The target is a holin from Bacillota, possibly a single domain of it: MDKEYWKRWIRAAGIRAIKTMAQTAVAAIGTTAVISGVDWALVGSTAALAGIMSLLTSIAGLPELKV

Our starting binder is an antibody Fv: VH: QVQLQQSGSELVRPGASVKLSCKASGYTSNTIEFHWVKQRPGQGLEWIGTINVVTLKAYYDEKFKNKATLTVDTSSSTAFMQLSSLTSEDSAVYFCTREDYDYETGKSTDYWGQGTLVTVSA VL: QAVVTQESALTTSPGETVTLTCRSSTGAVTTDHYVNWVQEKPDHFFTGLIGDTSYRLPGVPARFSGSLIGHKAALTITGAQTEDESVYFCALGYNHHYVFGGGTKLTVL

Backbone model:
């Protein structure tokens, strides 16, 4: 694998993780939330875990060298 | 197609418990919450509670805090509501709804299930 | 504990414009209340009409519109039709909690 492959992979994995974190945060905030009523620690930890899982899933999907 | 299928009607005795199910299918990655609603015959609607599908946190109306327990099985996209210590006041049709969020428009849509009749008979 | 109040019944005629209102006992209805309007048709058939105060849900006829008027939420049917004869509920959401109104029976004669 060359240097350009790893740059594209890192960008794609990073963007995917950021999108996952953003979507998870929106879902975790839920409907009818007001700013003062949002549990930001729960939203942040839930989103952070989702981002970590996205990165781990991307790593697990790396191609193996095969015949 | 977006679908929401509720479990079949229940006939139970006072003091028993019942667990109702609500299975979502179609575009379920968009679903962020399930809501549960009670309707007694000839009555309006009462919100029972809401469960968030990512945090699994449930919010209850005060009237139902000691009556209803909301859970979700995220792998099957199925919401559950357990009603405990049933009385004749709990005889009603129970609806679930799914709240789907469209991340591109920033708007949500609620879809209603067909309702589950629970009859508590002495 | 908020009480959400709707007209118990309204009568209109085909082609007329009718407005249903939804008020809260705790004060003015705002966009923070995430007003939803739901239609009940016969046999417990519920269909969402309006979400987030004014967002007409997919598949809902254009004659239905939602707004805030005079500290109340409003559902307006511009050019009512006979099939619009139904019960209409509003729901107010605030800080993860919801309250339904008592419902308005709309009769179209």
């Amino acid at each position: 694998m060359d240097k350009e492959y790893w740059k594209r992979w890192i960008r794609a994995a990073g963007i995917r993780a950021i999108k996952t974190m953003a979507q998870t945060a929106v879902a975790a905030i839920g409907t009818t939330a007001v700013i003062s009523g949002v549990d930001w620690a729960l939203v942040g930890s839930t989103a952070a875990l989702a981002g970590i899982m996205s990165l781990l899933t991307s790593i697990a999907g790396l191609p193996e060298l095969k015949v | 197609q977006v679908q929401l299928q509720q479990s079949g009607s229940e006939l139970v005795r006072p003091g028993a418990s019942v667990k109702l199910s609500c299975k979502a299918s179609g575009y379920t990655s968009n679903t962020i919450e399930f809501h549960w609603v009670k309707q007694r015959p000839g009555q309006g609607l009462e919100w029972i509670g809401t469960i968030n599908v990512v945090t699994l946190k449930a919010y209850y109306d005060e009237k139902f805090k000691n009556k209803a327990t909301l859970t979700v099985d995220t792998s099957s996209s199925t919401a559950f509501m357990q009603l405990s210590s049933l009385t004749s006041e709990d005889s009603a049709v129970y609806f679930c709804t799914r709240e789907d969020y469209d991340y591109e428009t920033g708007k949500s849509t609620d879809y209603w299930g067909q309702g589950t009749l629970v009859t508590v008979s002495a | 504990q908020a009480v959400v109040t709707q007209e118990s019944a309204l009568t209109t005629s085909p082609g007329e414009t009718v407005t249903l209102t939804c008020r809260s006992s705790t004060g003015a209805v705002t966009t923070d209340h995430y007003v939803n309007w739901v239609q009940e048709k016969p046999d417990h058939f519920f269909t969402g009409l309006i979400g987030d105060t004014s967002y007409r849900l997919p598949g809902v006829p254009a004659r239905f519109s939602g707004s805030l008027i005079g500290h109340k939420a409003a559902l307006t049917i511009t050019g009512a039709q006979t099939e619009d004869e139904s019960v209409y509920f509003c729901a107010l959401g605030y800080n993860h909690h919801y309250v339904f109104g008592g419902g308005t029976k709309l009769t179209v004669l």

The site runs from a helical stretch of the target, Gln23 to Ile29, through a loop, Gly30 to Val34, and extends to Asp39, Leu42 and their neighbors. Numbering is sequential along each chain, rather than following an antibody scheme. Every structure and every change in binding here is computed, not measured.

## Candidate 1

We begin with heavy-chain Asn52Leu/Val54Thr and light-chain Asn95Tyr. Asn52 hydrogen-bonds to the backbone of target Ala27, Val54 rests on Ala27 and Ala28, and Asn95 contacts Val34 and pairs backbones with Thr32.

The combination is predicted to be strongly deleterious, with no reliable pose. Leucine cannot supply asparagine's side-chain hydrogen bond, which is one possible cause.

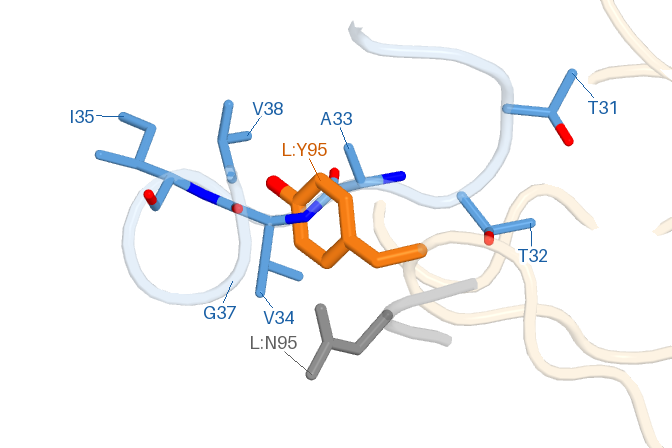
Light-chain Asn95Tyr overlaid on the earlier pose near target Thr32 and Val34, with the old side chain gray, the new orange and the target blue. Throughout, dashed lines are the polar contacts of just the one model drawn; the text follows the consensus of the predictions, so the two can differ.

## Candidate 2

Next come heavy-chain Ile32Tyr/Tyr103Arg and light-chain Tyr34Trp. Ile32 touches target Ala27 and Gly30. Tyr103 lies against Gln23 and Val26, bonding to the Gln23 backbone, while Tyr34 touches Thr32 and bonds to the Ala33 backbone.

This ranks far lower, and its placement is uncertain. Added bulk or charge may suit this uncharged patch poorly.

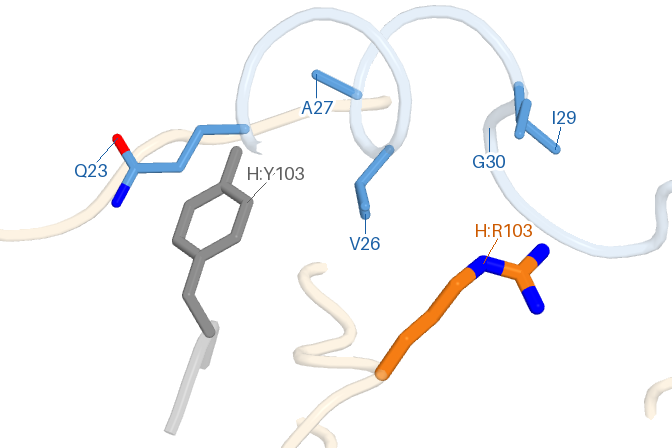
Heavy-chain Tyr103Arg overlaid on the earlier pose near target Gln23 and Val26.

## Candidate 3

Light-chain Tyr94Phe removes the hydroxyl from a ring that leans on target Val34.

The swap is predicted to be neutral, and we keep tyrosine. Phenylalanine makes the same contact, suggesting that the hydroxyl contributes little.

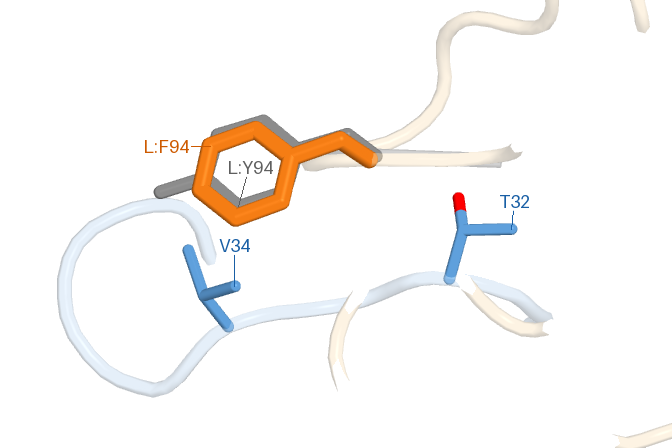
Light-chain Tyr94Phe with target Thr32 and Val34.

## Candidate 4

Here we have heavy-chain Glu99Leu and light-chain Gly93Lys/Tyr94Trp. Glu99 contacts target Thr31, Gly93 grazes Thr32, and Tyr94 covers Val34.

The candidate underperforms in silico and has no dependable pose. Lysine and tryptophan may crowd the target loop, though neither is tested alone.

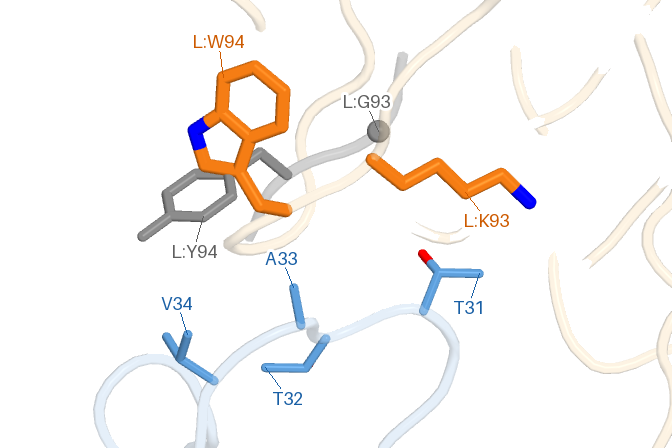
Light-chain Gly93Lys/Tyr94Trp beside target Thr31 to Val34.

## Candidate 5

Heavy-chain Asn52Tyr replaces the amide that bonds to the backbone of target Ala27.

On its own, it is computed to be highly unfavorable, leaving the pose unresolved. Taken with the earlier leucine, this suggests that the position needs a compact polar group able to reach the helix backbone.

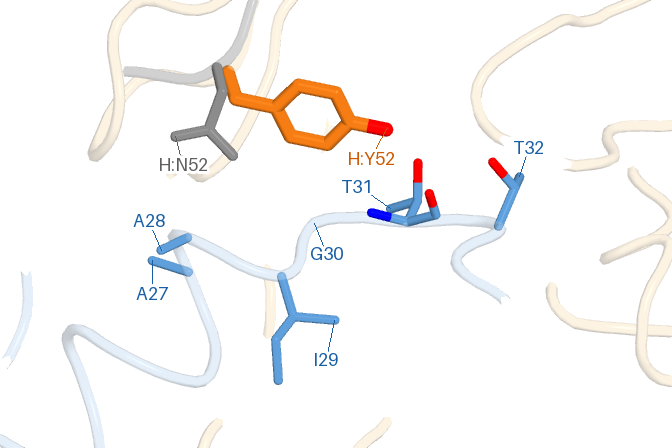
Heavy-chain Asn52Tyr overlaid on the earlier pose near target Ala27 and Ala28.

## Candidate 6

Light-chain Tyr94Asp puts a short acid in place of the ring against target Val34.

It ranks lower, without a trustworthy pose. Since phenylalanine is tolerated, the likely problem is exchanging a nonpolar surface for a charge beside valine.

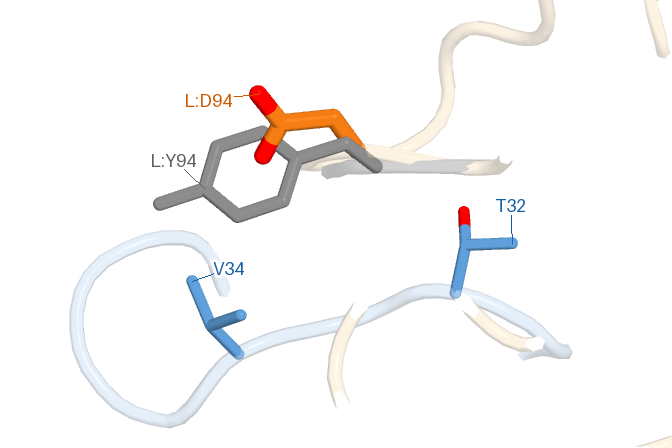
Light-chain Tyr94Asp with target Thr32 and Val34.

## Candidate 7

Now consider heavy-chain Tyr103Asp and light-chain Tyr98Gly. The first tyrosine holds target Gln23 and Val26; the second hydrogen-bonds to Thr31 and touches Thr32.

The pair underperforms badly in silico, and no clear pose emerges. Stripping rings from both the helix and the loop contacts probably costs too much packing.

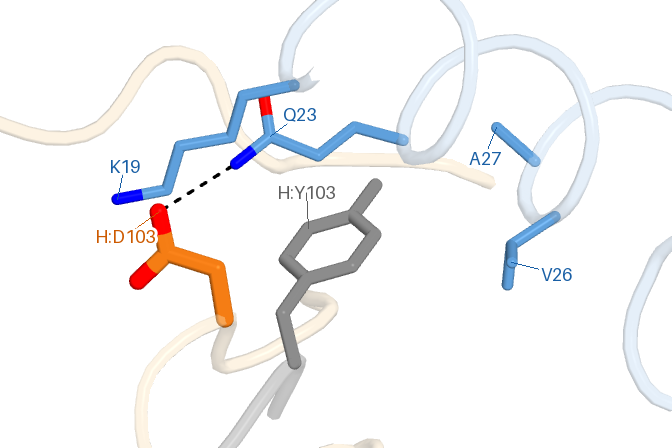
Heavy-chain Tyr103Asp near target Lys19, Gln23 and Val26.

## Candidate 8

Heavy-chain Ile32Arg/Glu99Gly comes with light-chain Tyr34His. Ile32 meets target Ala27 and Gly30, Glu99 meets Thr31, and Tyr34 engages Thr32 and Ala33.

The set is predicted to be deleterious, with its position in doubt. Arginine may fit poorly against alanine and glycine, but we cannot separate the swaps.

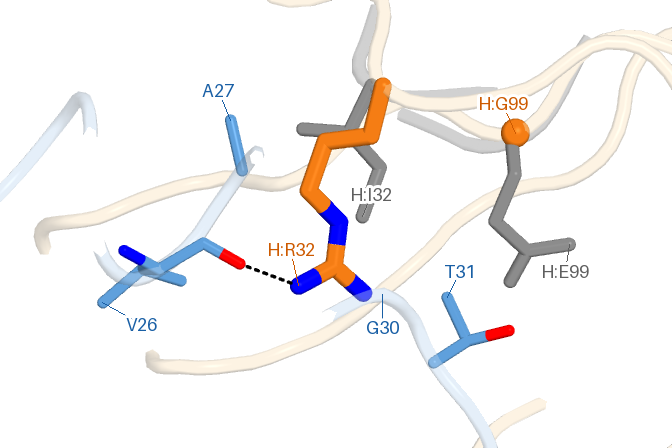
Heavy-chain Ile32Arg/Glu99Gly near target Ala27, Gly30 and Thr31.

## Candidate 9

Heavy-chain Val54Ala/Asp110His also comes with light-chain Tyr34His. Val54 sits on target Ala27 and Ala28, Asp110 has no consistent target contact, and Tyr34 engages Thr32 and Ala33.

This outperforms the starting sequence in silico and becomes the working design. Ala54 keeps both contacts, and His110 still has no regular partner. His34 retains Thr32 but loses the Ala33 bond, while heavy-chain Ile32 and Glu33 lose Gly30. Smaller side chains may fit more comfortably, but the contacts do not explain the gain.

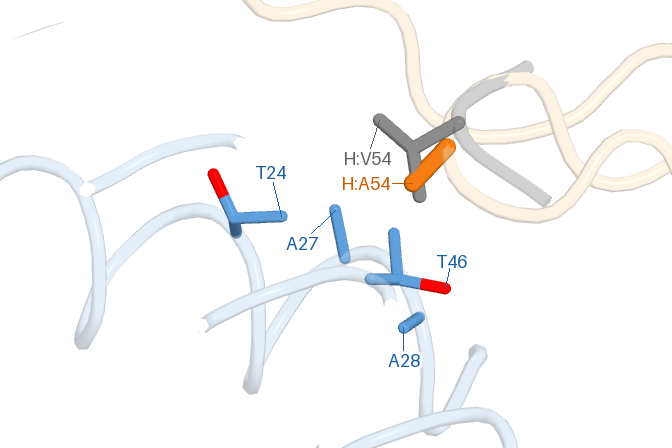
Heavy-chain Val54Ala with target Thr24, Ala27 and Ala28.

## Candidate 10

On that background we try heavy-chain Thr55Val/Lys57Leu/Tyr103Gly. Thr55 touches target Ala28 and Leu42, Lys57 brushes Asp39 and Leu42, and Tyr103 holds Gln23 and Val26.

The result ranks much lower and cannot be placed reliably. Losing the ring is a plausible cause, as is removing a positive charge near Asp39.

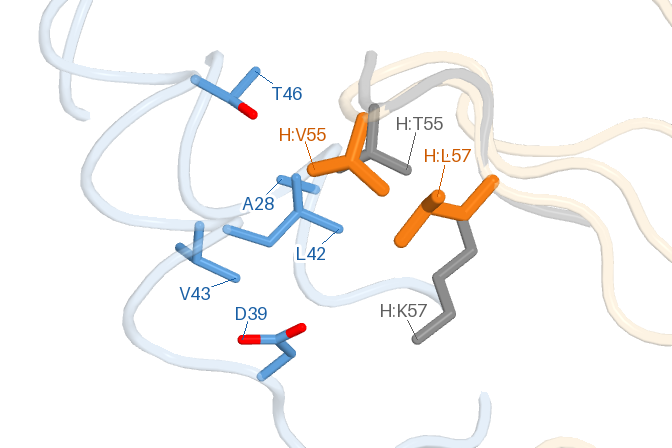
Heavy-chain Thr55Val/Lys57Leu overlaid on the earlier pose near target Ala28, Asp39 and Leu42.

## Candidate 11

Heavy-chain Tyr103Arg and light-chain Tyr98Asp replace the rings at target Gln23 and Val26 and at Thr31 and Thr32, respectively.

They are computed to be very unfavorable, with no credible pose. Neither charged side chain is likely to reproduce tyrosine's broad packing surface.

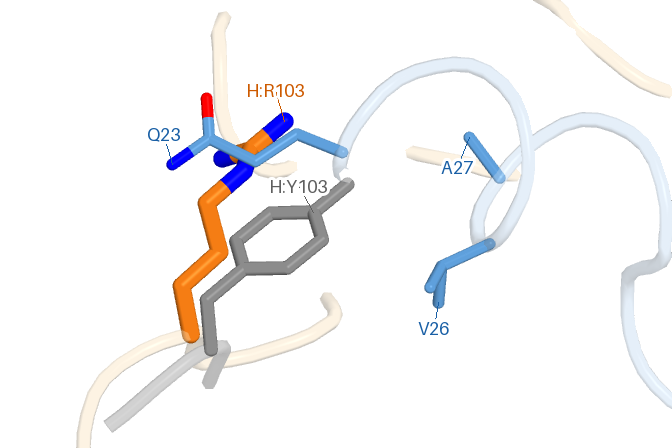
Heavy-chain Tyr103Arg with target Gln23, Val26 and Ala27.

## Candidate 12

Heavy-chain Tyr101Asp/Tyr103Met changes both rings on target Val26, including the one bonded to Gln23.

The predicted effect is severely deleterious, and the pose is again uncertain. Methionine is nonpolar but has no hydroxyl, and aspartate offers valine little, so the helix probably loses its aromatic cover.

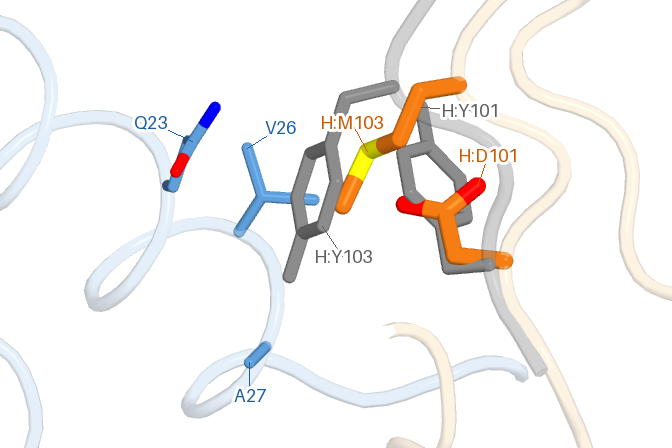
Heavy-chain Tyr101Asp/Tyr103Met overlaid on the earlier pose near target Gln23 and Val26.

## Candidate 13

We turn to heavy-chain Glu99Val and light-chain His96Tyr. Glu99 contacts target Thr31. His96 touches Ala33, bonds through its own backbone to Thr32 and, in the working design, bonds to the Gly37 backbone.

The pair is predicted to be beneficial, and we carry both swaps forward. Val99 only grazes Thr31. Tyr96 keeps Thr32 and Ala33 but trades Gly37 for the Ile29 backbone. Elsewhere, heavy-chain Asn52 gains a bond to the Ala28 backbone, and Lys57 forms a salt bridge with Asp39. Tyrosine's reach or the removal of a charge from the interface could be responsible.

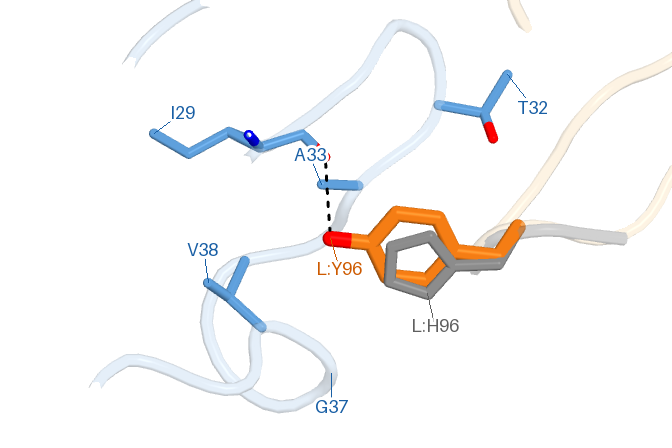
Light-chain His96Tyr with target Ile29, Thr32, Ala33 and Gly37.

## Candidate 14

Light-chain His34Thr shortens a side chain that rests on target Thr32.

It ranks higher and joins the working design. Threonine keeps the same contact, so the contacts give no explanation; a compact residue may simply fit this spot better than a ring.

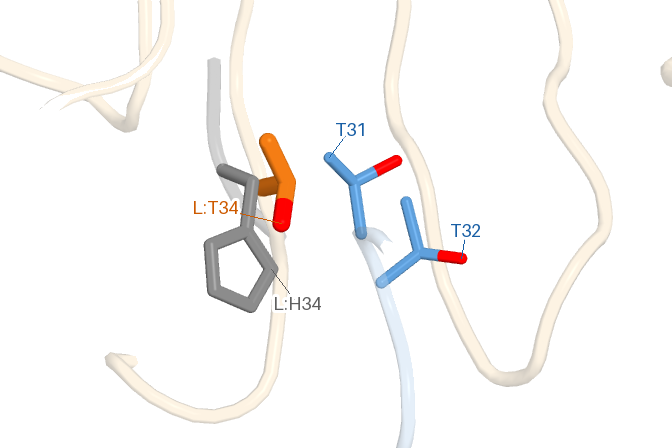
Light-chain His34Thr with target Thr31 and Thr32.

## Candidate 15

Light-chain Asn95Gln/Tyr96Arg alters two residues whose backbones bond to target Thr32. Asn95 also touches Val34, while Tyr96 touches Ala33 and bonds to Ile29.

This substantially underperforms the working design in silico. Gln95 keeps its contacts. Arg96 keeps its hydrogen bonds and adds one to the Gly37 backbone, but loses Ala33. Light-chain Asp32 picks up Val34 as Tyr94 lets go, and heavy-chain Lys57 loses Asp39 and Leu42. The extra bond apparently cannot offset the lost packing and salt bridge.

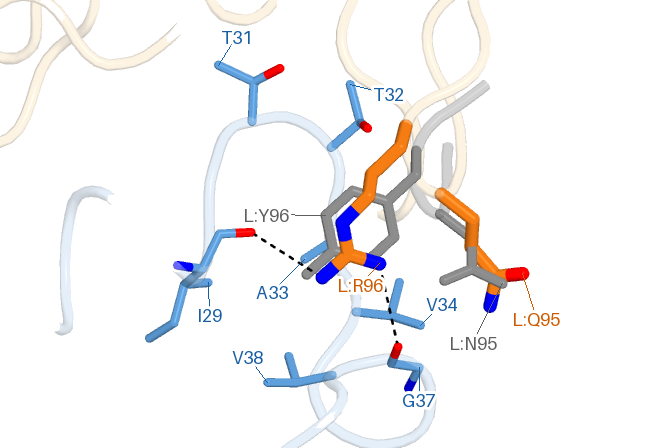
Light-chain Asn95Gln/Tyr96Arg with target Ile29, Thr32, Ala33, Val34 and Gly37.

## What this target asks for

The best design is candidate 14: VH: QVQLQQSGSELVRPGASVKLSCKASGYTSNTIEFHWVKQRPGQGLEWIGTINVATLKAYYDEKFKNKATLTVDTSSSTAFMQLSSLTSEDSAVYFCTRVDYDYETGKSTHYWGQGTLVTVSA VL: QAVVTQESALTTSPGETVTLTCRSSTGAVTTDHTVNWVQEKPDHFFTGLIGDTSYRLPGVPARFSGSLIGHKAALTITGAQTEDESVYFCALGYNYHYVFGGGTKLTVL

It carries heavy-chain Val54Ala/Glu99Val/Asp110His and light-chain Tyr34Thr/His96Tyr. It ranks far higher than the start, with a confidently predicted interface.

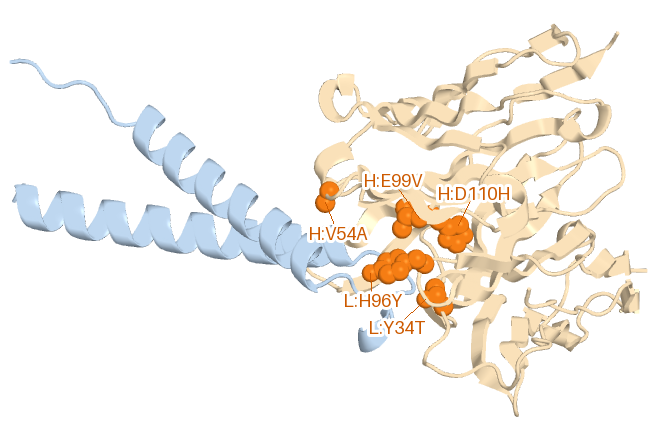
The final complex, with the target pale blue, the binder pale orange and the changed side chains as orange spheres.

Along the target helix, the predictions favor heavy-chain Tyr101 and Tyr103 on Val26, and a small amide at heavy-chain 52 bonding to the Ala27 and Ala28 backbone. Heavy-chain Ile32, Ala54 and Thr55 provide nearby packing, and Lys57 pairs with Asp39.

At the target loop, the favored design uses heavy-chain Glu33 to hydrogen-bond to Thr31, and the backbones of light-chain Asn95 and Tyr96 to hold Thr32. Light-chain Thr34 and Tyr98 lie against that same threonine, Tyr96 covers Ala33, and either tyrosine or phenylalanine at light-chain 94 suits Val34.

The predictions argue against a bulky residue at heavy-chain 52 and an acid at light-chain 94. They also discourage replacing heavy-chain Tyr103 or light-chain Tyr98, or putting arginine at light-chain 96, although those swaps appear only in combinations.